User: A phenylalanine sits amid charged side chains on a helix of my target, a toxin from Bacteroidota, or possibly one domain of it. What does this site want from a 75-residue minibinder?

Target: MKYEFTTTDDFDKEFKSLRKKYKTLNDDLKKLMSAIENGKDGGVDLGGGFKKIRMKITAKNKGKSGGARVITYETIVNIEEMLVSFVSIYDKSEYENINIDILKDNLGV

Starting binder: MSEDFKNKLEVMLGLFLDARDAGEPPPYQRPSEKDINNPDFQYLQSLQDQERKDGTITKEQLIQKIIDFIESKLQ

Predicted structure:
């Protein structure tokens, strides 16, 4: 399975904001991309192609449970290709819930 | 340039700078539906295709070309 990645405008803004707090975030996201490609992301299926994945924020020194949550939307492009869209990222300590119906509306799915 | 596209370039620049500094493969980016007609993103995609599909530039050359282009746009 070949993976390609893209980001939504909402993710870009949220990532940039969180990066100001945590200077390791570029490396942390690259590690998450590698984990997704290797099938080791540990993500929870939210239905409809959406997943919630725990991402370590290395600068927080709290492990994955105290790090960020990343919402992805997965599309099978063909039998050999998967597109993963990074839809949202947030610090778990600041947010508890996500409304998948809103995310579906924003993506037009 | 829109603020949304500026944010996207800044995220992309950060990922590519980190990959260069770490000696890692390019963190390939695909345009979203909103960006597919943006000439700057079309150019960035063409650079990635030159390395990934055509093999006419190396992975290291791709990374530096992406960085150089984005830095010039954000200047």
């Amino acid at each position: 399975m070949k993976y390609e990645f893209t980001t939504t405008d909402d993710f870009d803004k949220e990532f940039k904001s969180l990066r100001k707090k945590y200077k390791t975030l570029n490396d942390d996201l690259k590690k998450l991309m590698s984990a997704i490609e290797n099938g080791k992301d540990g993500g929870v299926d939210l239905g409809g192609g959406f997943k919630k994945i725990r991402m370590k924020i290395t600068a927080k020194n709290k492990g994955k449970s105290g790090g960020a949550r990343v919402i992805t939307y997965e599309t099978i492009v063909n039998i050999e290709e998967m597109l993963v869209s990074f839809v949202s990222i947030y610090d778990k300590s600041e947010y508890e819930n996500i409304n998948i119906d809103i995310l579906k509306d924003n993506l037009g799915v | 340039m829109s603020e949304d596209f500026k944010n996207k370039l800044e995220v992309m620049l950060g990922l590519f700078l980190d990959a260069r500094d770490a000696g890692e493969p390019p963190p390939y980016q695909r345009p979203s539906e909103k960006d597919i007609n943006n000439p700057d993103f079309q150019y960035l995609q063409s650079l990635q295709d030159q390395e990934r599909k055509d093999g006419t530039i190396t992975k290291e050359q791709l990374i530096q070309k992406i960085i150089d282009f984005i830095e010039s746009k954000l200047q």

Model: That residue is the target's Phe15, which faces the binder's first helix, while a binder loop runs along a nearby target strand. Every structure and binding effect described here is computed, not measured.

User: What does L15D do in the first round?

Model: L15D is predicted to impair binding severely. In the parent, meaning the best design so far, Leu15 on the first helix rests against the target's Asn26 and Leu29. With aspartate, the binder has no reliable placement, probably because a charge replaces hydrophobic packing.

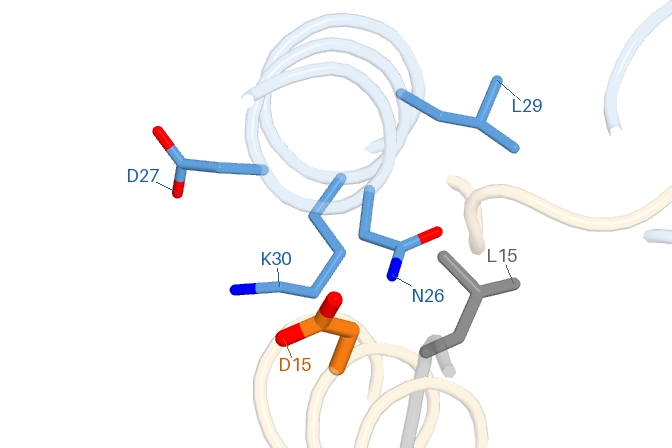
L15D laid onto the parent's pose, with the old side chain gray, the new one orange, and target residues Asn26, Asp27, Leu29 and Lys30 blue. These views use one predicted model apiece and draw its polar contacts as dashes; only those that persist from model to model count as bonds in the text.

User: And I36V?

Model: I36V comes out far ahead in the prediction and becomes the parent. Neither side chain at this loop position keeps contact with the target. Elsewhere, binder Lys8 gains a salt bridge to target Asp9, and binder Pro27 meets target Phe5 and Glu37, while target Lys30 loses some contacts. The effect seems indirect, and its cause is unclear.

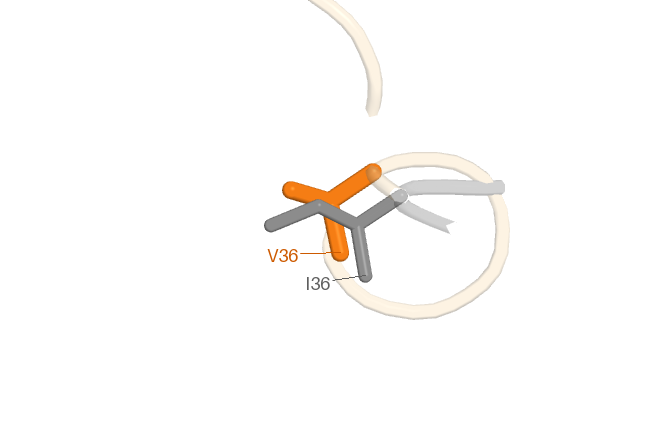
I36V, with no target residue near enough to draw.

User: How does V11D fare?

Model: V11D is predicted to bind much worse. Val11 on the first helix lies against the target's Asp12 and Phe15, and the variant finds no convincing pose. A carboxylate would plausibly repel the former and suit the latter's ring poorly.

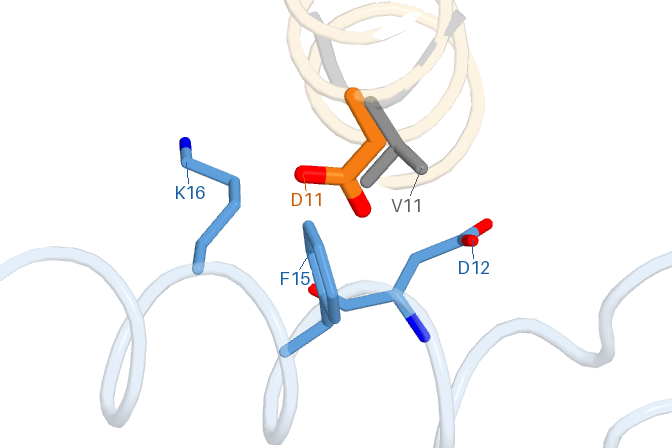
V11D overlaid on the parent's pose, beside target Asp12, Phe15 and Lys16.

User: What about L15R?

Model: L15R falls far behind in the prediction. Leucine's packing against target Asn26 and Leu29 gives way to an uncertain placement. Both charges do badly here, suggesting a need for a nonpolar side chain.

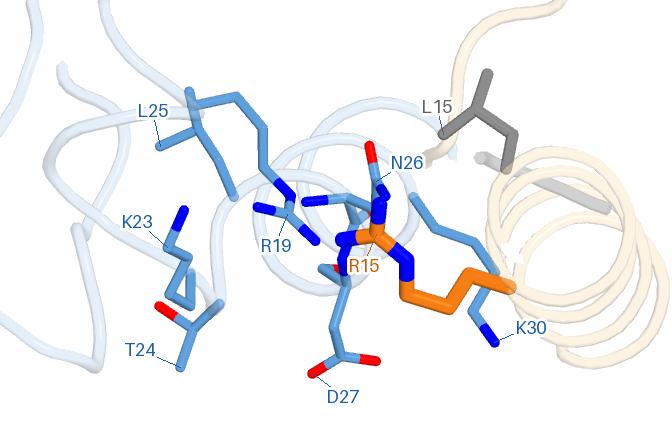
L15R laid onto the parent's pose, near target Arg19, Asn26, Asp27 and Lys30.

User: What if K8Q and R30K come together?

Model: Together, K8Q and R30K are predicted to impair binding greatly. Lys8 on the first helix hydrogen-bonds to target Thr7 and forms salt bridges with Asp9 and Asp12, whereas glutamine only grazes Thr7 and Asp12. In the binder's loop, lysine keeps Arg30's salt bridge to target Glu4 and its backbone bonds, but no longer packs against Glu4. The contacts point toward position 8, though neither change is isolated.

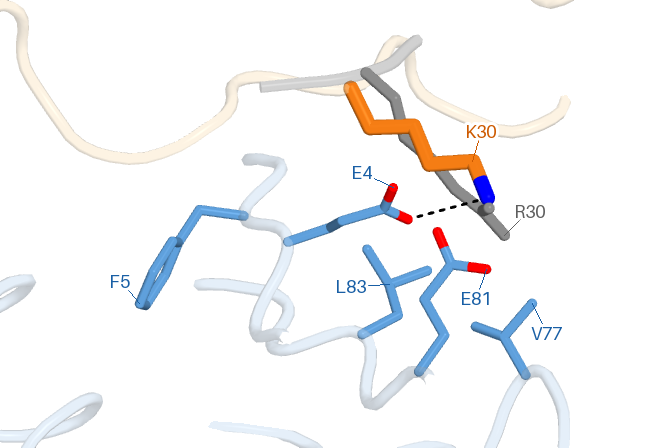
R30K with target Glu4, Phe5, Val77, Glu81 and Leu83.

User: What happens with D18K?

Model: D18K is predicted to bind far worse. Asp18 on the first helix touches target Asn26 and the like-charged Asp27, and pairs with target Lys30. The variant cannot be placed with confidence, perhaps because lysine is too long here or repels Lys30.

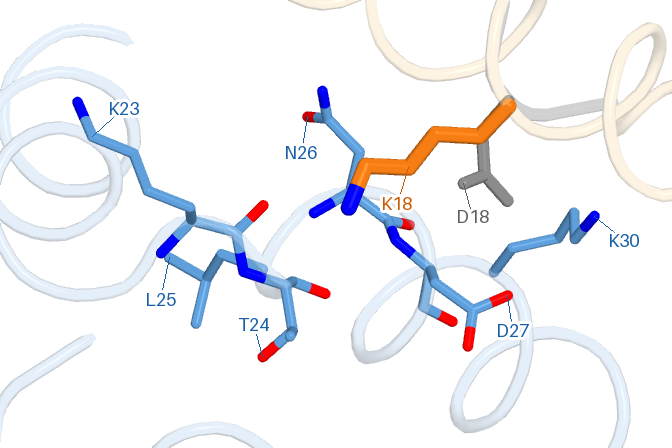
D18K superimposed on the parent's pose, near target Asn26, Asp27 and Lys30.

User: And E10R?

Model: The prediction puts E10R far behind. Glu10 on the first helix forms a salt bridge with target Lys16. Arginine would set two positive charges together, which may explain why no dependable pose emerges.

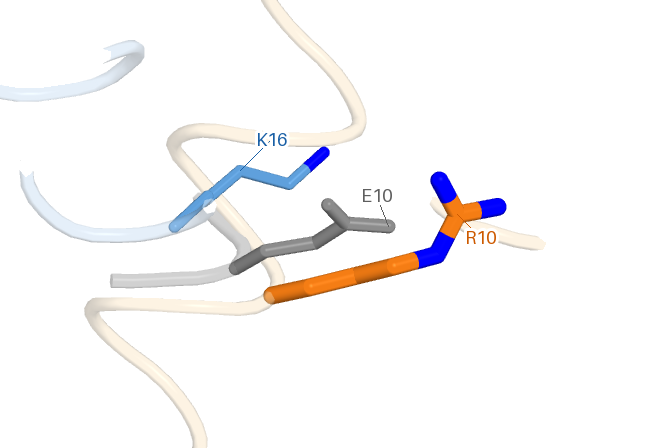
E10R laid onto the parent's pose, beside target Lys16.

User: How about K8I with D18S?

Model: K8I with D18S is predicted to bind much worse. In the parent, Lys8 pairs with target Asp9 and Asp12, and Asp18 with target Lys30. Neither replacement can form a salt bridge, and the binder's placement becomes uncertain. Their separate effects are unknown.

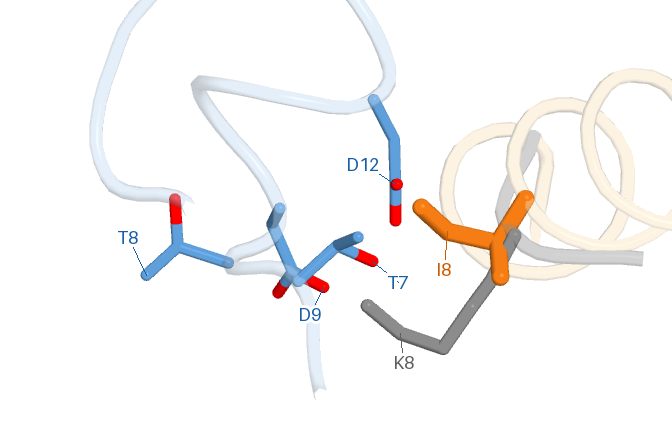
K8I overlaid on the parent's pose, with target Thr7, Thr8, Asp9 and Asp12.

User: What does L15M do?

Model: L15M is predicted to impair binding, though less than the charged replacements. Methionine keeps leucine's contact with target Leu29 and trades Asn26 for Met33, while binder Asp18 stops packing against target Asp27. Nonpolar character seems to matter, with leucine's branched shape fitting better.

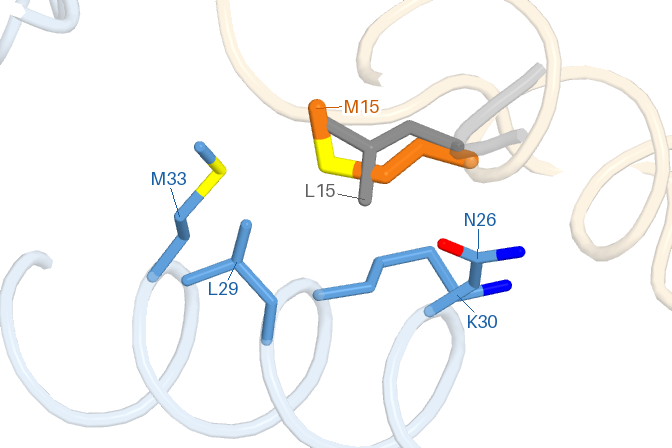
L15M among target Asn26, Leu29, Lys30 and Met33.

User: And G14I?

Model: G14I comes out far behind in the prediction. Gly14 on the first helix just brushes target Asn26, and isoleucine leaves no trustworthy pose. The helices probably approach too closely for a bulky side chain.

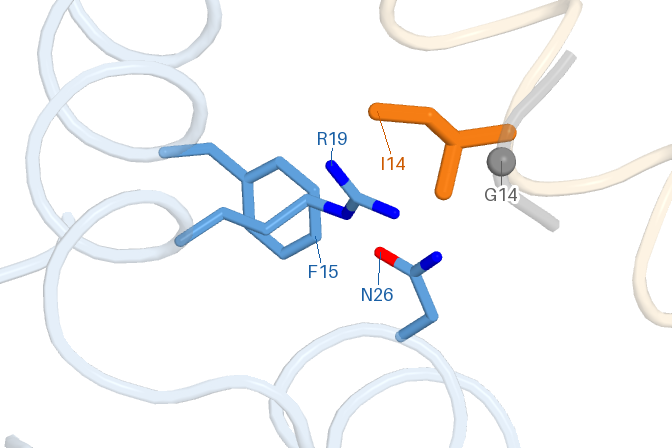
G14I with target Phe15, Arg19 and Asn26.

User: What about D18S with A22K?

Model: D18S with A22K is predicted to improve binding greatly, and both changes enter the parent. Ser18 gives up the salt bridge to target Lys30 but hydrogen-bonds to target Asp27, plausibly relieving repulsion between acids. Further along the helix, Ala22 only grazed Lys30, and its lysine replacement has no lasting contact. Binder Leu15 shifts from target Asn26 toward Lys30 and Met33, and binder Ala19 also meets Lys30. Neither change can take sole credit.

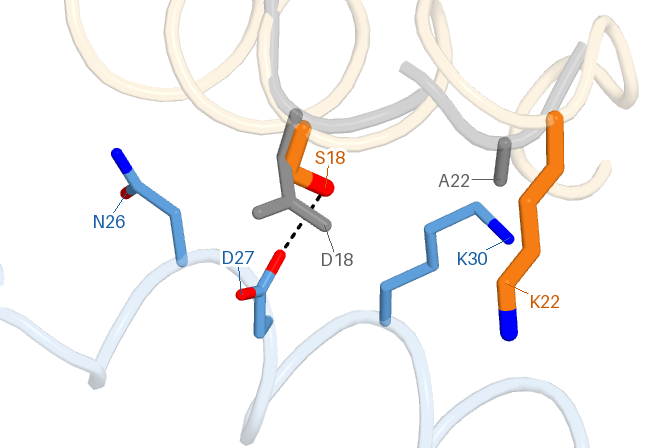
D18S and A22K with target Asn26, Asp27 and Lys30.

User: How does K8L fare?

Model: K8L is predicted to bind far worse. Leucine cannot reproduce lysine's hydrogen bonds to target Thr7 or its salt bridges to Asp9 and Asp12, a likely reason the variant has no settled placement.

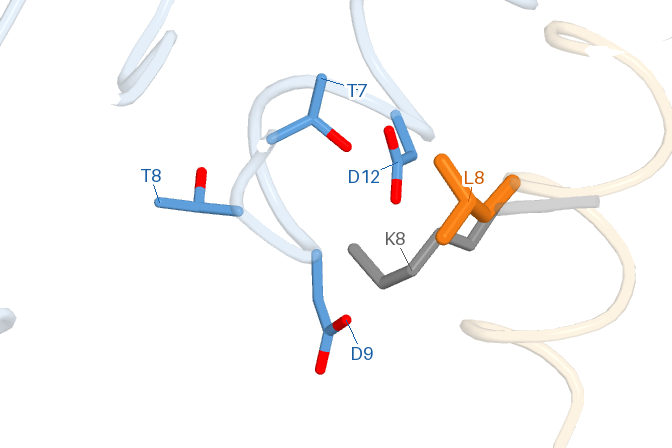
K8L laid onto the parent's pose, near target Thr7, Asp9 and Asp12.

User: And P25W?

Model: P25W lands far behind in the prediction. Pro25 in the binder's loop lightly touches target Lys30, while tryptophan finds no steady partner. Binder Glu24 gains a salt bridge to Lys30, but binder Ser32 loses its backbone bond to target Thr6, and packing loosens at target Asn26 and Asp9. Proline may help hold the loop's shape.

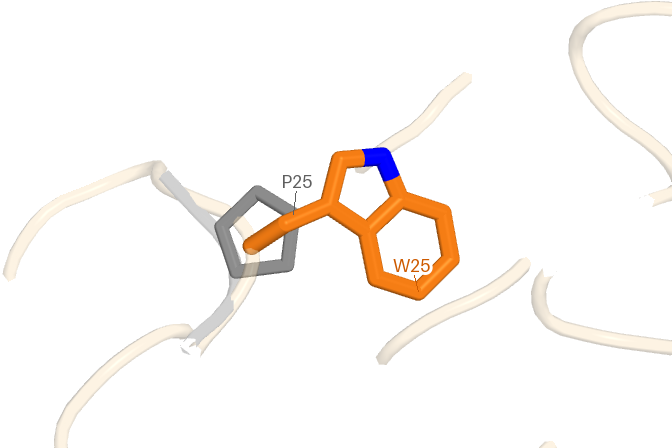
P25W, with no target residue close enough to show.

User: What happens with K8N?

Model: K8N is predicted to impair binding sharply. Lysine's network with target Thr7, Asp9 and Asp12 gives way to an unreliable pose. Asparagine is polar but short and neutral, so reach and positive charge appear to matter.

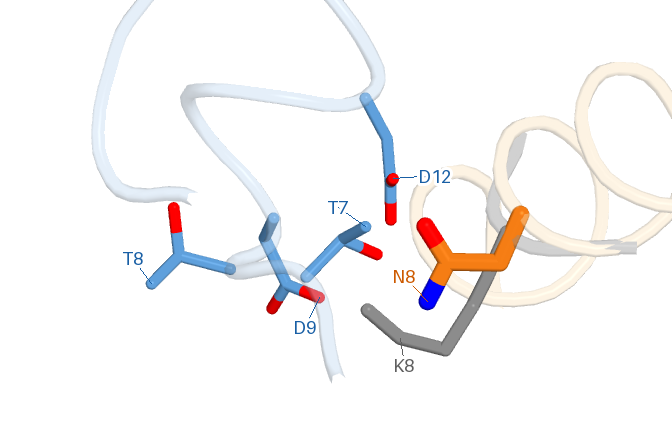
K8N superimposed on the parent's pose, beside target Thr7, Asp9 and Asp12.

User: What about N7D?

Model: N7D is predicted to bind better and is carried forward. Asn7 on the first helix hydrogen-bonds to target Lys16, and aspartate makes this a salt bridge, probably helping by adding charge at the same size. Elsewhere, binder Ser18 and Glu24 engage target Lys30, and binder Lys22 reaches target Asp27. Some packing is lost, including that of binder Val11 against target Phe15.

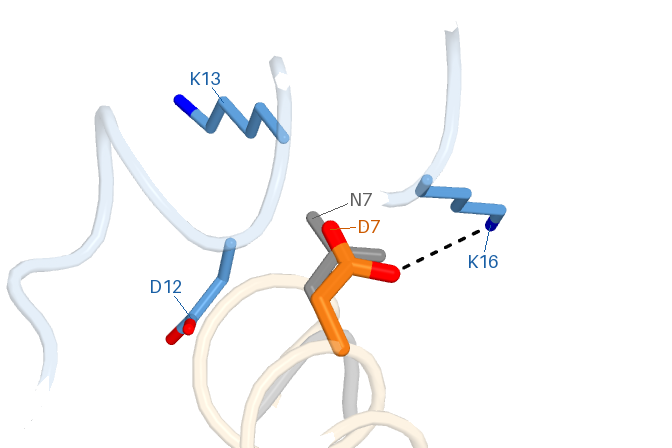
N7D with target Asp12, Lys13 and Lys16.

User: And D4R?

Model: D4R comes out about level in the prediction, so the parent stays. Asp4 on the first helix sits near the like-charged target Asp9 but pairs with target Lys13. Arginine pairs with Asp9 instead. Binder Arg52 gains a salt bridge to target Glu4, while binder Pro27 and Tyr28 lose packing, so the gains and losses may cancel.

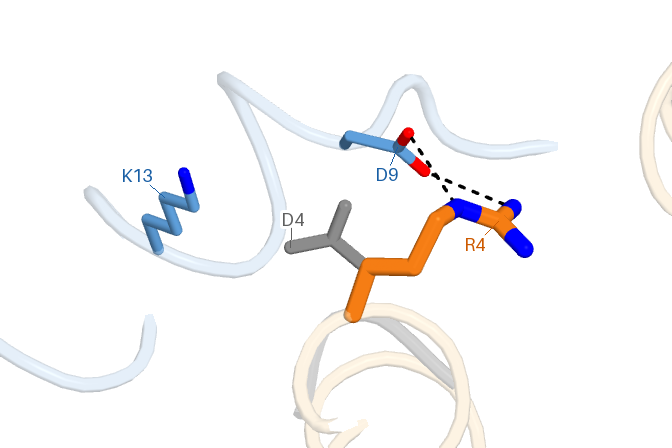
D4R with target Asp9 and Lys13.

User: What does A19E do?

Model: A19E is predicted to bind much worse. Ala19 on the first helix scarcely reaches target Lys30. Glutamate forms a salt bridge with it but also approaches target Asp27, and binder Ser18 and Lys22 lose packing on this patch. Repulsion and disturbed neighbors may outweigh the new pairing.

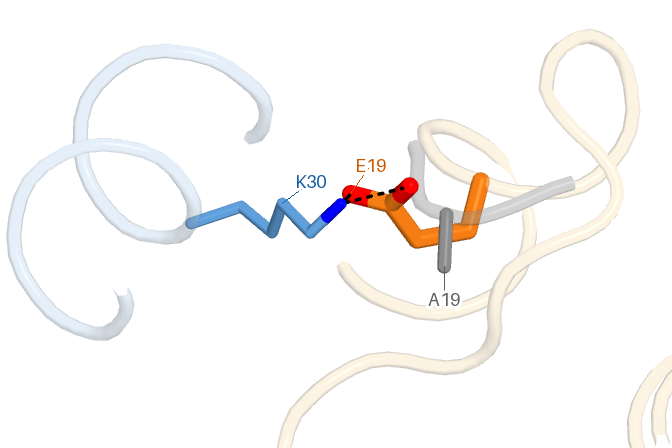
A19E beside target Lys30.

User: Which design is best overall?

Model: The one carrying N7D, D18S, A22K and I36V. It is predicted to bind far better than the start, with a confidently modelled interface.

Final binder: MSEDFKDKLEVMLGLFLSARDKGEPPPYQRPSEKDVNNPDFQYLQSLQDQERKDGTITKEQLIQKIIDFIESKLQ

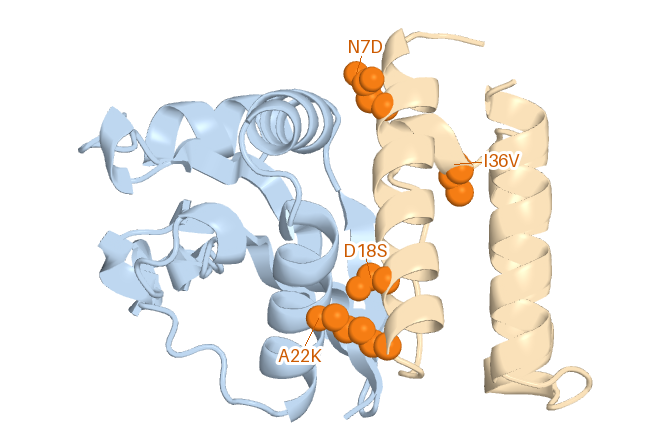
The whole final complex, with the target pale blue, the binder pale orange, and side chains that differ from the start as orange spheres.

User: So what does this target want?

Model: On the binder's first helix, the predictions favor Lys8 for the target's Thr7, Asp9 and Asp12, and acids at positions 7 and 10 near target Lys16, although only Asp7 pairs with it in the final model. They favor nonpolar Val11 and Leu15, the latter against target Leu29 and Met33, and tiny Gly14. Ser18 and Lys22, favored as a pair, face target Asp27.

In the binder's loop, the favored design keeps Pro25 and Pro27, backbone bonds from Tyr28, Arg30 and Ser32 to target Phe5 and Thr6, and salt bridges from Glu24, Arg30 and Lys34 to target Lys30, Glu4 and Asp9, respectively. Binder Val36 is preferred despite having no steady contact.

The predictions argue against replacing binder Lys8, putting aspartate at 11 or either charge at 15, adding bulk at 14 or 25, reversing the charge at 10 or 18, and placing glutamate at 19, where a new salt bridge comes with a like-charged neighbor.